Editing a minibinder against an Actinomycetes PIN ribonuclease

The binder covers a surface of this PIN ribonuclease toxin where hydrophobic side chains from several helices lie among polar residues and loops. All structures and binding effects described here are computed, and none has been measured.

Target sequence: MLLDTHVLLWSLNGARKVSQRLIGVVNSERPVFFSAVSIVEIAIKSQRGTLPDMGDLVPHLQLAGFVELTLDSASAQEMSRFGGLARHDPFDRMLVGQAAAHKLNFETADHTLLSLGMPFIYDATQ

Starting minibinder, 69 residues: MKISEEELKKILALYFKLSKEEGISEKFIKYVIDSFIKNYKNGDLSELSLFFLERYIKRAREKRKEKKQ

The predicted pose of the binder on its target:
């Protein structure tokens, strides 16, 4: 599965209760991915002061057993298939494209992404 | 989740020790610890974050054993 940036941060910092379904899936020995796109988003927010300095985030995630998902051109192009996201945050659009291209379940709490009705997009809080 | 504050602090102390050994900066380690304590006191501490923290500790301990062997 791939976690969106907010769900990834919640897994790190203890914030926001998530669903028992998601906890069960994480416990099922399937890889939990984080995206390099999320690392870029977090770095930008940290530089703008909306997040603290996250310089050791990647070493921490790797010790916690997360697997990094790089962004390739095929994944970036998949975002064009989701025309309903044209005005949405570019980071979320790239993440959805990565999940689609890699055939990964995508965990998010974003109402706009969930409203697409796509079978691979799951509500992290449900 | 019924973890006590005392139990949480013991887990976070172990996280601190193991993370220092892995070369993670004290600044980042304190961010994680302070966030867990804040969210615990607010009643918002998630089971997901505890799962990954416990996994982190387990994996860091296993890595430590491999270095000694």
């Amino acid at each position: 599965m791939l976690l969106d940036t907010h769900v990834l941060l919640w897994s790190l910092n203890g914030a926001r209760k998530v669903s028992q379904r998601l906890i069960g899936v994480v416990n099922s020995e399937r890889p939990v991915f984080f995206s390099a796109v999320s690392i870029v988003e977090i770095a930008i927010k940290s530089q703008r002061g909306t997040l603290p300095d996250m310089g050791d985030l990647v070493p921490h995630l790797q010790l916690a057993g997360f697997v990094e998902l790089t962004l390739d051109s095929a994944s970036a192009q998949e975002m064009s298939r989701f025309g309903g996201l044209a005005r949405h945050d570019p980071f979320d659009r790239m993440l959805v494209g990565q999940a689609a291209a890699h055939k990964l379940n995508f965990e998010t709490a974003d109402h706009t992404l969930l409203s697409l009705g796509m079978p691979f997009i799951y509500d992290a809080t449900q | 989740m019924k973890i006590s504050e005392e139990e949480l602090k013991k887990i976070l102390a172990l996280y601190f020790k193991l993370s220092k050994e892995e070369g993670i900066s004290e600044k980042f380690i304190k961010y994680v610890i302070d966030s867990f304590i804040k969210n615990y006191k607010n009643g918002d501490l998630s089971e997901l974050s505890l799962f990954f923290l416990e996994r982190y500790i387990k994996r860091a301990r296993e890595k430590r054993k491999e270095k000694k062997q």

Each design edits the template, meaning the best binder so far, and is compared with it. Edited residues always belong to the binder.

1. Q: In binder helix 3, Tyr56 rests against target His60, Leu63 and Ala64, while Arg59 hydrogen-bonds to the backbone of target Gln62 and Leu63. What do Y56E and R59M do?
A: The pair is predicted to be severely damaging. Glu56 keeps those neighbours and hydrogen-bonds to target His60, but Met59 only grazes target Leu63. Losing the aromatic ring, the backbone bonds or both may be responsible.

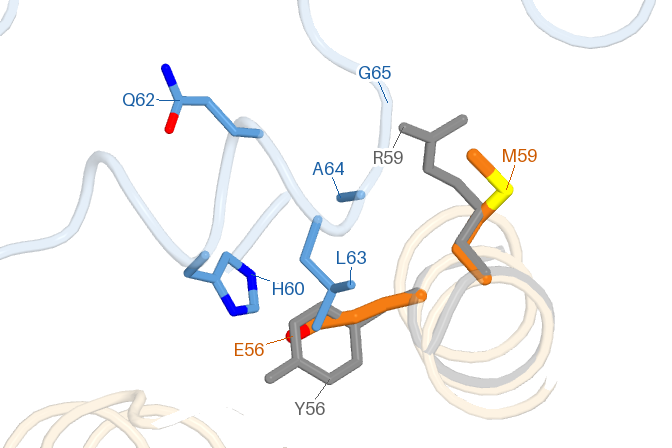
Y56E and R59M beside target His60, Gln62 and Leu63, with old side chains gray, new ones orange and target residues blue. Here and below, any dashes link polar atoms that lie close in one sampled model; some don't hold up in repeat predictions, and the text doesn't count them.

2. Q: Binder Glu22 in helix 1 touches target Leu63, and Tyr31 in helix 2 touches target Pro52 and Met54. How do E22F and Y31M fare?
A: They are predicted to be tolerated, and the template stays. Both replacements keep those partners, suggesting that these contacts accept different side chains.

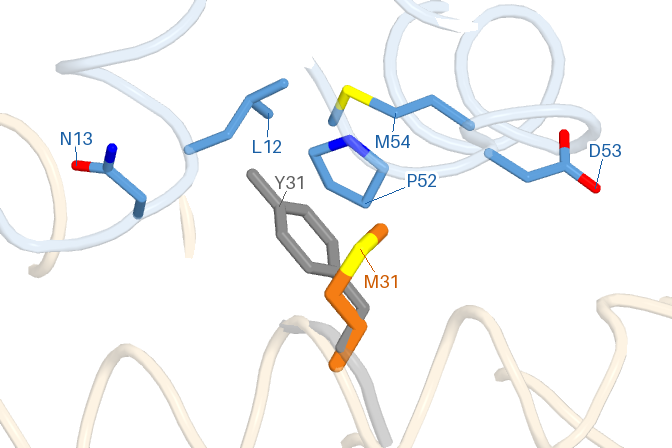
Y31M beside target Asn13, Pro52 and Met54.

3. Q: Binder Leu48 in helix 3 lies against target Ser11, Val18 and Val26. What follows from L48F?
A: This edit is predicted to be advantageous and enters the template. Phe48 keeps those contacts and also reaches target Val7, Trp10 and Leu22. The larger ring probably fills this hydrophobic pocket more fully.

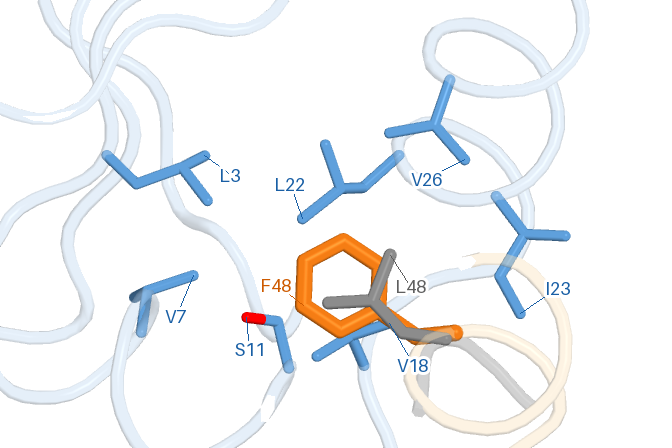
L48F among target Val7, Val18, Leu22 and Val26.

4. Q: Binder Tyr31 now touches target Leu12, Pro52 and Met54 and hydrogen-bonds to target Asn13, while Phe48 occupies the pocket. What happens with Y31F and F48N?
A: The prediction is that they are damaging. Phe31 keeps only target Pro52 and Met54. Asn48 trades the ring's packing for contacts with target Lys17 and Ile23 and a bond to the Val18 backbone. A small polar group plausibly suits the pocket poorly, though neither edit is isolated.

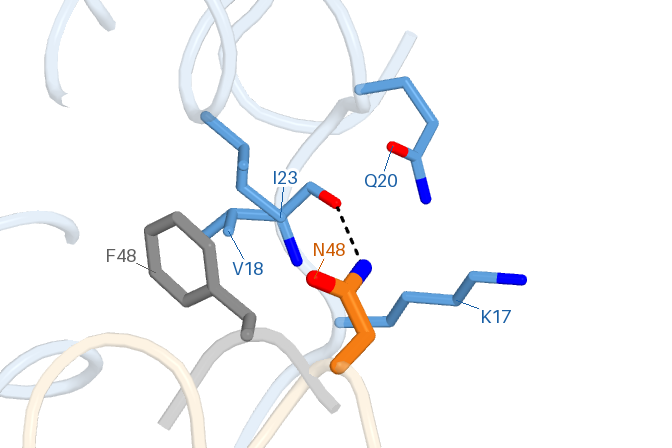
F48N near target Lys17, Val18 and Ile23, with the old binder overlaid on the new pose.

5. Q: Binder Phe48 reaches target Val7, Trp10 and Ser11 as well as Val18, Leu22 and Val26. What does F48I do?
A: It is predicted to be damaging. Ile48 meets target Val18, Leu22, Ile23 and Val26 but loses the other contacts, probably because the shorter side chain cannot span the pocket.

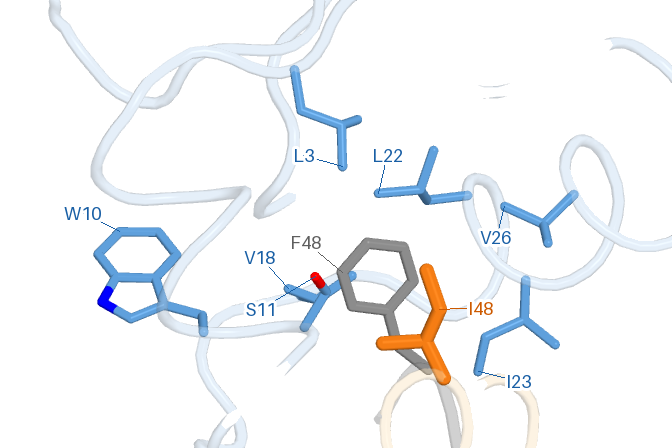
F48I among target Trp10, Val18, Ile23 and Val26.

6. Q: Binder Phe36 in helix 2 lies over target Asn13 and Gly14. How does F36Y fare?
A: The edit is predicted to be tolerated but is not adopted. Tyr36 has the same neighbours, and its hydroxyl apparently finds no target partner.

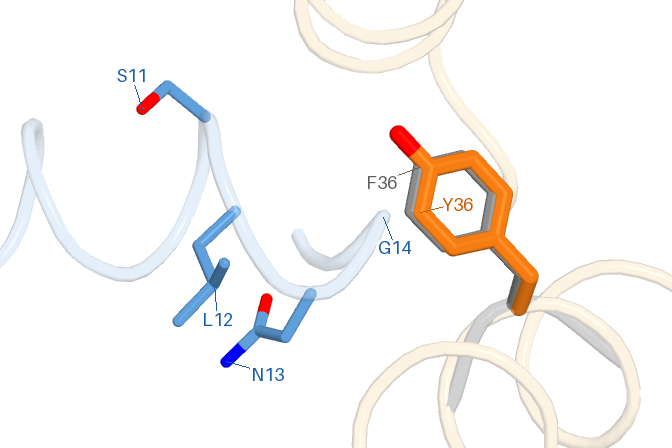
F36Y beside target Asn13 and Gly14.

7. Q: Binder Tyr31 bridges target Leu12 and Asn13 on one side and Pro52 and Met54 on the other. What comes of Y31L?
A: Leucine is predicted to be tolerated, leaving the template unchanged. Leu31 holds only target Pro52 and Met54, while binder Lys27 gains a salt bridge to target Asp53. The remaining packing may suffice, or the bridge may offset the losses.

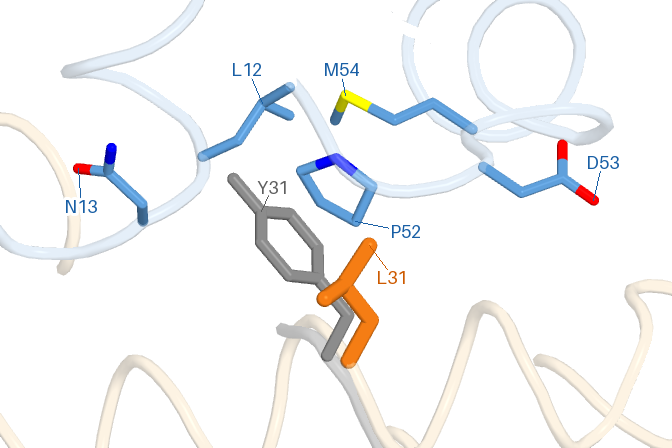
Y31L near target Asn13, Pro52, Asp53 and Met54.

8. Q: Binder Phe28 in helix 2 sits among target Leu12, Met54, Asp56, Leu57 and His60. What is the effect of F28W?
A: A damaging effect is predicted. Trp28 adds a hydrogen bond to target His60 but leaves Asp56, and binder Tyr31 and Val32 both lose target Leu12. The bulkier ring may disturb an already snug fit.

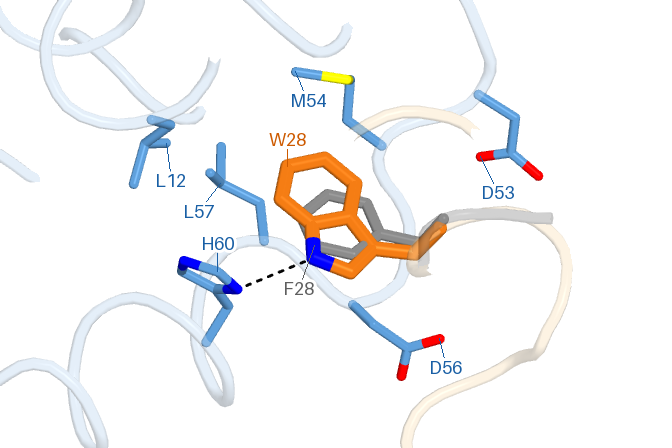
F28W among target Leu12, Met54, Leu57 and His60.

9. Q: Binder loop residue Leu45 touches target Gly14, and Ala60 in helix 3 grazes target Leu63. What do L45F and A60R do?
A: Together they are predicted to be highly damaging. Their own contacts hardly change and do not explain the result. Binder Arg59 loses its bond to target Gln62 and its packing against target Leu63, which may contribute.

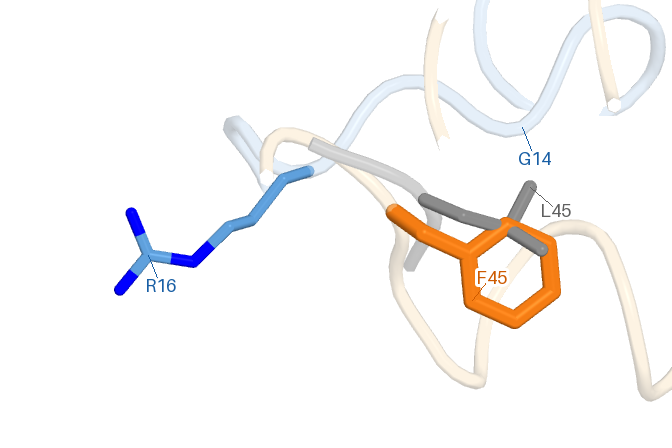
L45F beside target Gly14 and Arg16.

10. Q: In binder helix 2, Ser35 touches target Asn13, and Phe36 touches target Asn13 and Gly14. How do S35E and F36H fare?
A: This design is predicted to be advantageous and becomes the template. Glu35 and His36 both meet target Asn13. Elsewhere, binder Glu47 regains a hydrogen bond to target Gln20, and Phe48 reaches target Ile23. Glutamate and histidine may suit this polar patch, but their contributions cannot be separated.

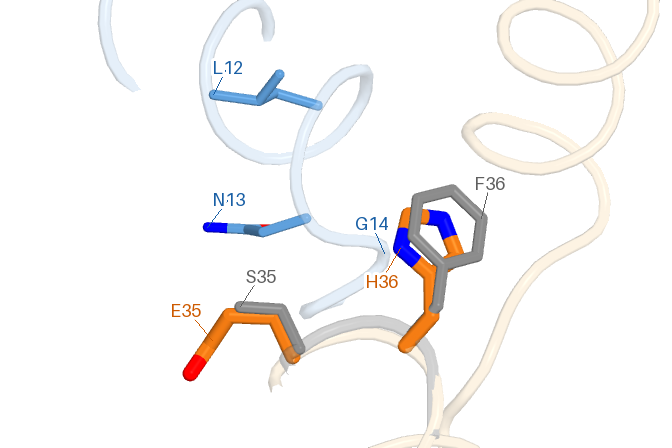
S35E and F36H beside target Leu12, Asn13 and Gly14.

11. Q: Binder Tyr15 in helix 1 leans on target His60 and hydrogen-bonds to it. What happens with Y15R?
A: The edit is predicted to be severely damaging. Arg15 keeps both kinds of contact, while binder Ile24 and Ser25 lose target Asp56. The contacts give no clear explanation, but a flexible, charged chain may support this region less well than a ring.

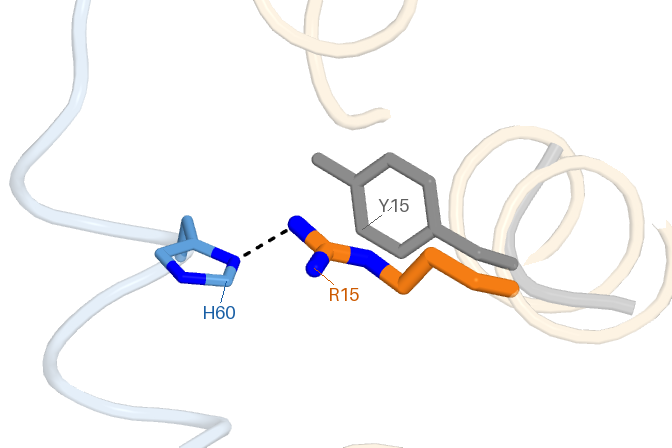
Y15R beside target His60.

12. Q: Binder Glu22 touches target Leu63, and loop residue Asp44 skims target Gly14, Ala15 and Lys17. What follows from E22G and D44A?
A: They are predicted to be tolerated and are not carried forward. Gly22 has no lasting target contact, and Ala44 still only skims the target loop. Both positions appear peripheral.

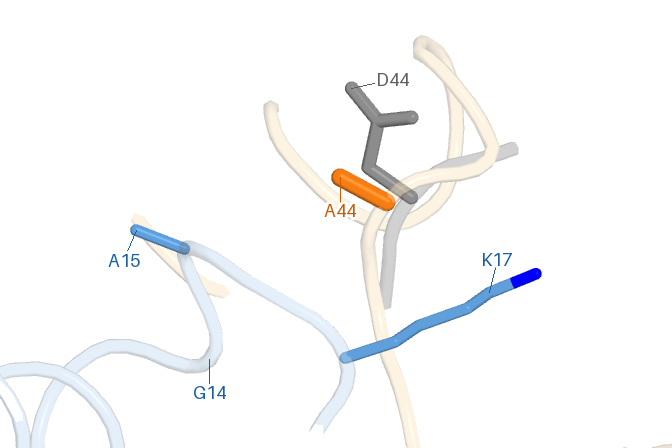
D44A near target Gly14, Ala15 and Lys17.

13. Q: Binder loop residue Ile24 touches target Asp56 and His60, while Tyr31 meets target Leu12, Asn13, Pro52 and Met54. What do I24H and Y31V do?
A: The combination is predicted to be damaging. His24 adds target Pro59, Val31 keeps only target Pro52 and Met54, and binder Phe28 loses target Leu12. Similar losses are tolerated with Y31L, so the cost may lie in histidine's polarity or valine's short, branched shape.

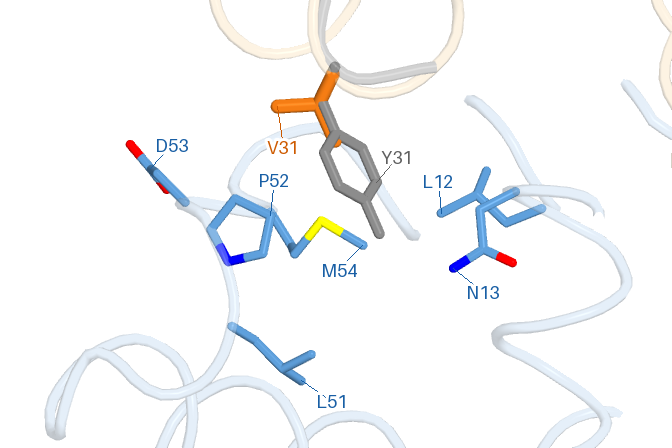
Y31V near target Leu12, Asn13, Pro52 and Met54.

14. Q: Binder Asn39 in helix 2 hydrogen-bonds to the backbone of target Asn13 and Gly14, and Phe48 spans the pocket from target Val7 to Ile23. How do N39V and F48I fare?
A: The pair is predicted to be tolerated, and the template stands. Val39 rests on target Gly14 and Ala15 without those bonds, while Ile48 loses target Val7 and Trp10 and gains Val26. Since F48I alone is predicted to be damaging, Val39 or the newer template may compensate.

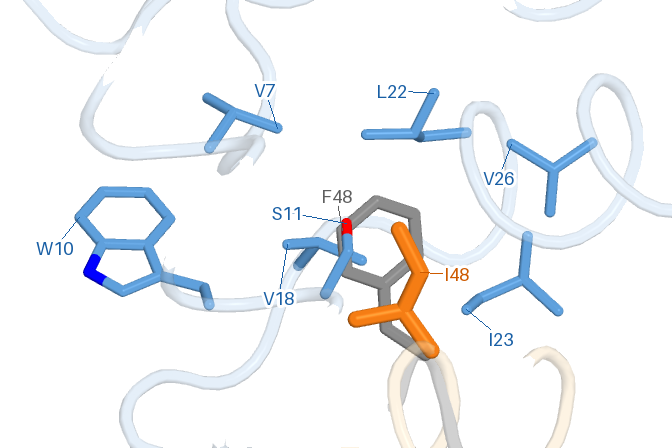
F48I among target Val7, Trp10, Val18 and Val26.

15. Q: Binder Phe51 in helix 3 covers target Val26 and Asn27. What comes of F51V?
A: Valine is predicted to be tolerated, though it is not kept. Val51 touches only target Asn27, and binder Arg55 gains a hydrogen bond to the backbone of target Val26. The ring seems dispensable here.

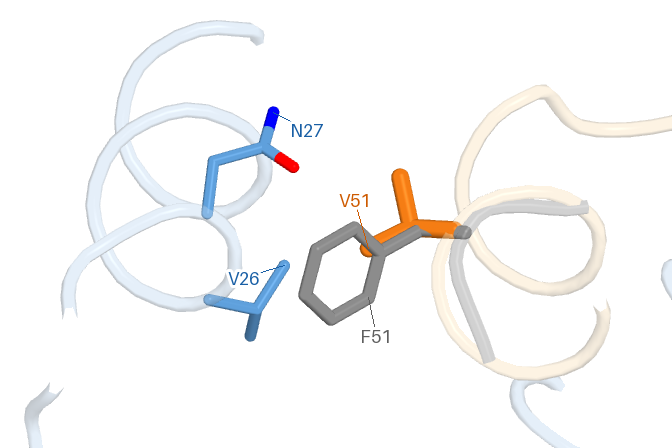
F51V beside target Val26 and Asn27.

16. Q: Binder Phe48 reaches target Val7 and Trp10 in the pocket, and its neighbour Ser49 touches target Ser11. What happens with F48L and S49A?
A: The edits are predicted to be tolerated, with no change of template. Leu48 loses target Val7, Trp10 and Leu22 but gains Val26, and Ala49 makes only faint contacts. Alanine's preference for helices, or the newer template, might offset the ring's loss.

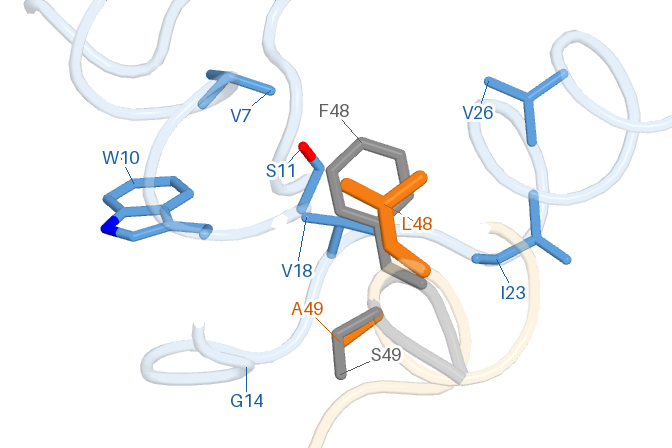
F48L and S49A near target Trp10, Ser11, Gly14 and Val18.

17. Q: In binder helix 3, Phe52 touches target Ser11, Val26, Val32 and Phe66, while Arg55 touches target Ala64 and bonds to its backbone. What do F52V and R55K do?
A: They are predicted to be advantageous, and both join the template. Val52 keeps only target Phe66, and Lys55 hydrogen-bonds to the backbone of target Val26. Farther away, binder Lys27 gains target Asp53 and Met54, Ile24 trades target Asp56 for Pro59, and Ser25 loses its bonds to target Asp56. Smaller side chains may let the binder settle differently, but neither edit can be credited alone.

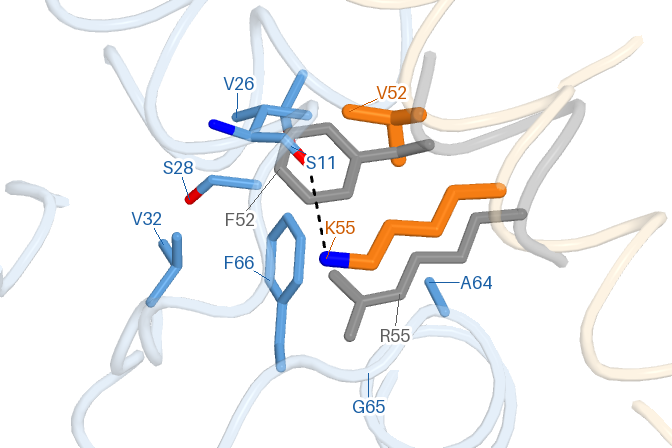
F52V and R55K near target Val26, Ala64 and Phe66.

18. Q: In binder helix 3, Phe51 now touches target Ile23 and Asn27, and Lys63 grazes target Leu63. How do F51V and K63R fare?
A: This pair is predicted to be tolerated and is not adopted. Val51 keeps only target Asn27, while Arg63 settles against target Leu63. The changes may be minor or may cancel.

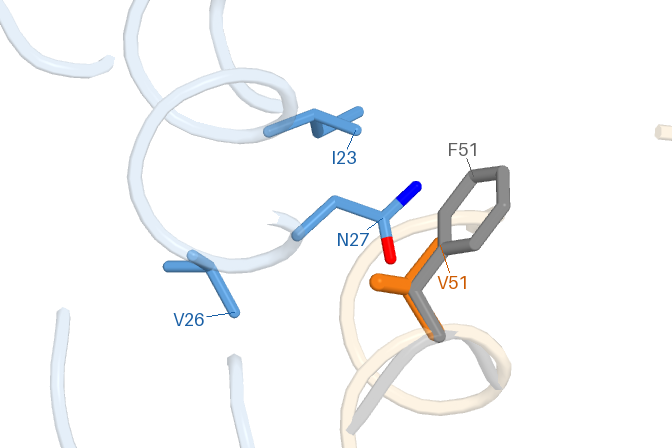
F51V beside target Ile23, Val26 and Asn27.

The best binder overall is design 17, carrying S35E, F36H, L48F, F52V and R55K. Together these edits are predicted to be strongly advantageous over the start, and the interface is modelled with confidence.

Final sequence: MKISEEELKKILALYFKLSKEEGISEKFIKYVIDEHIKNYKNGDLSEFSLFVLEKYIKRAREKRKEKKQ

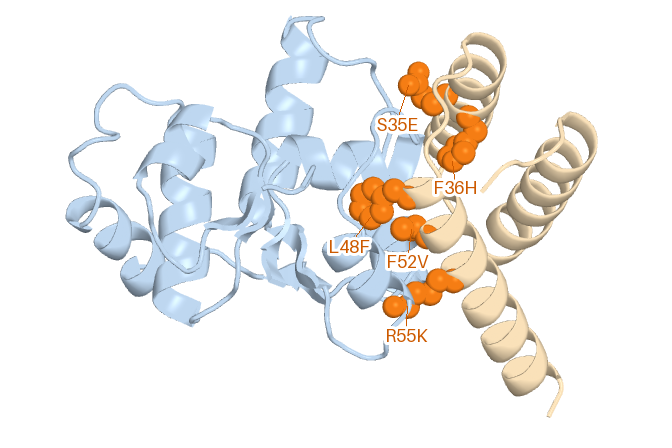
The final complex, with the target pale blue, the binder pale orange and side chains that differ from the start as orange spheres.

Against this target, the predictions favor two hydrophobic anchors: binder Phe48 in the pocket lined by target Val7, Trp10, Val18 and Leu22, and binder Phe28 among target Leu12, Met54 and Leu57. They also favor keeping binder Tyr15 against target His60, and binder Tyr56 with Arg59 around target Leu63. Two binder pairs are favored as units: polar Glu35 and His36 beside target Asn13, and compact Val52 with Lys55 near target Phe66 and Val26. Binder positions 22, 44 and 51 appear permissive, and position 31 accepts leucine or methionine.

The predictions argue against tryptophan at binder position 28 and arginine at 15. Smaller residues at 48 are risky, with leucine and isoleucine matching phenylalanine only alongside other edits. The pairs Y56E with R59M, L45F with A60R, Y31F with F48N, and I24H with Y31V are also disfavored.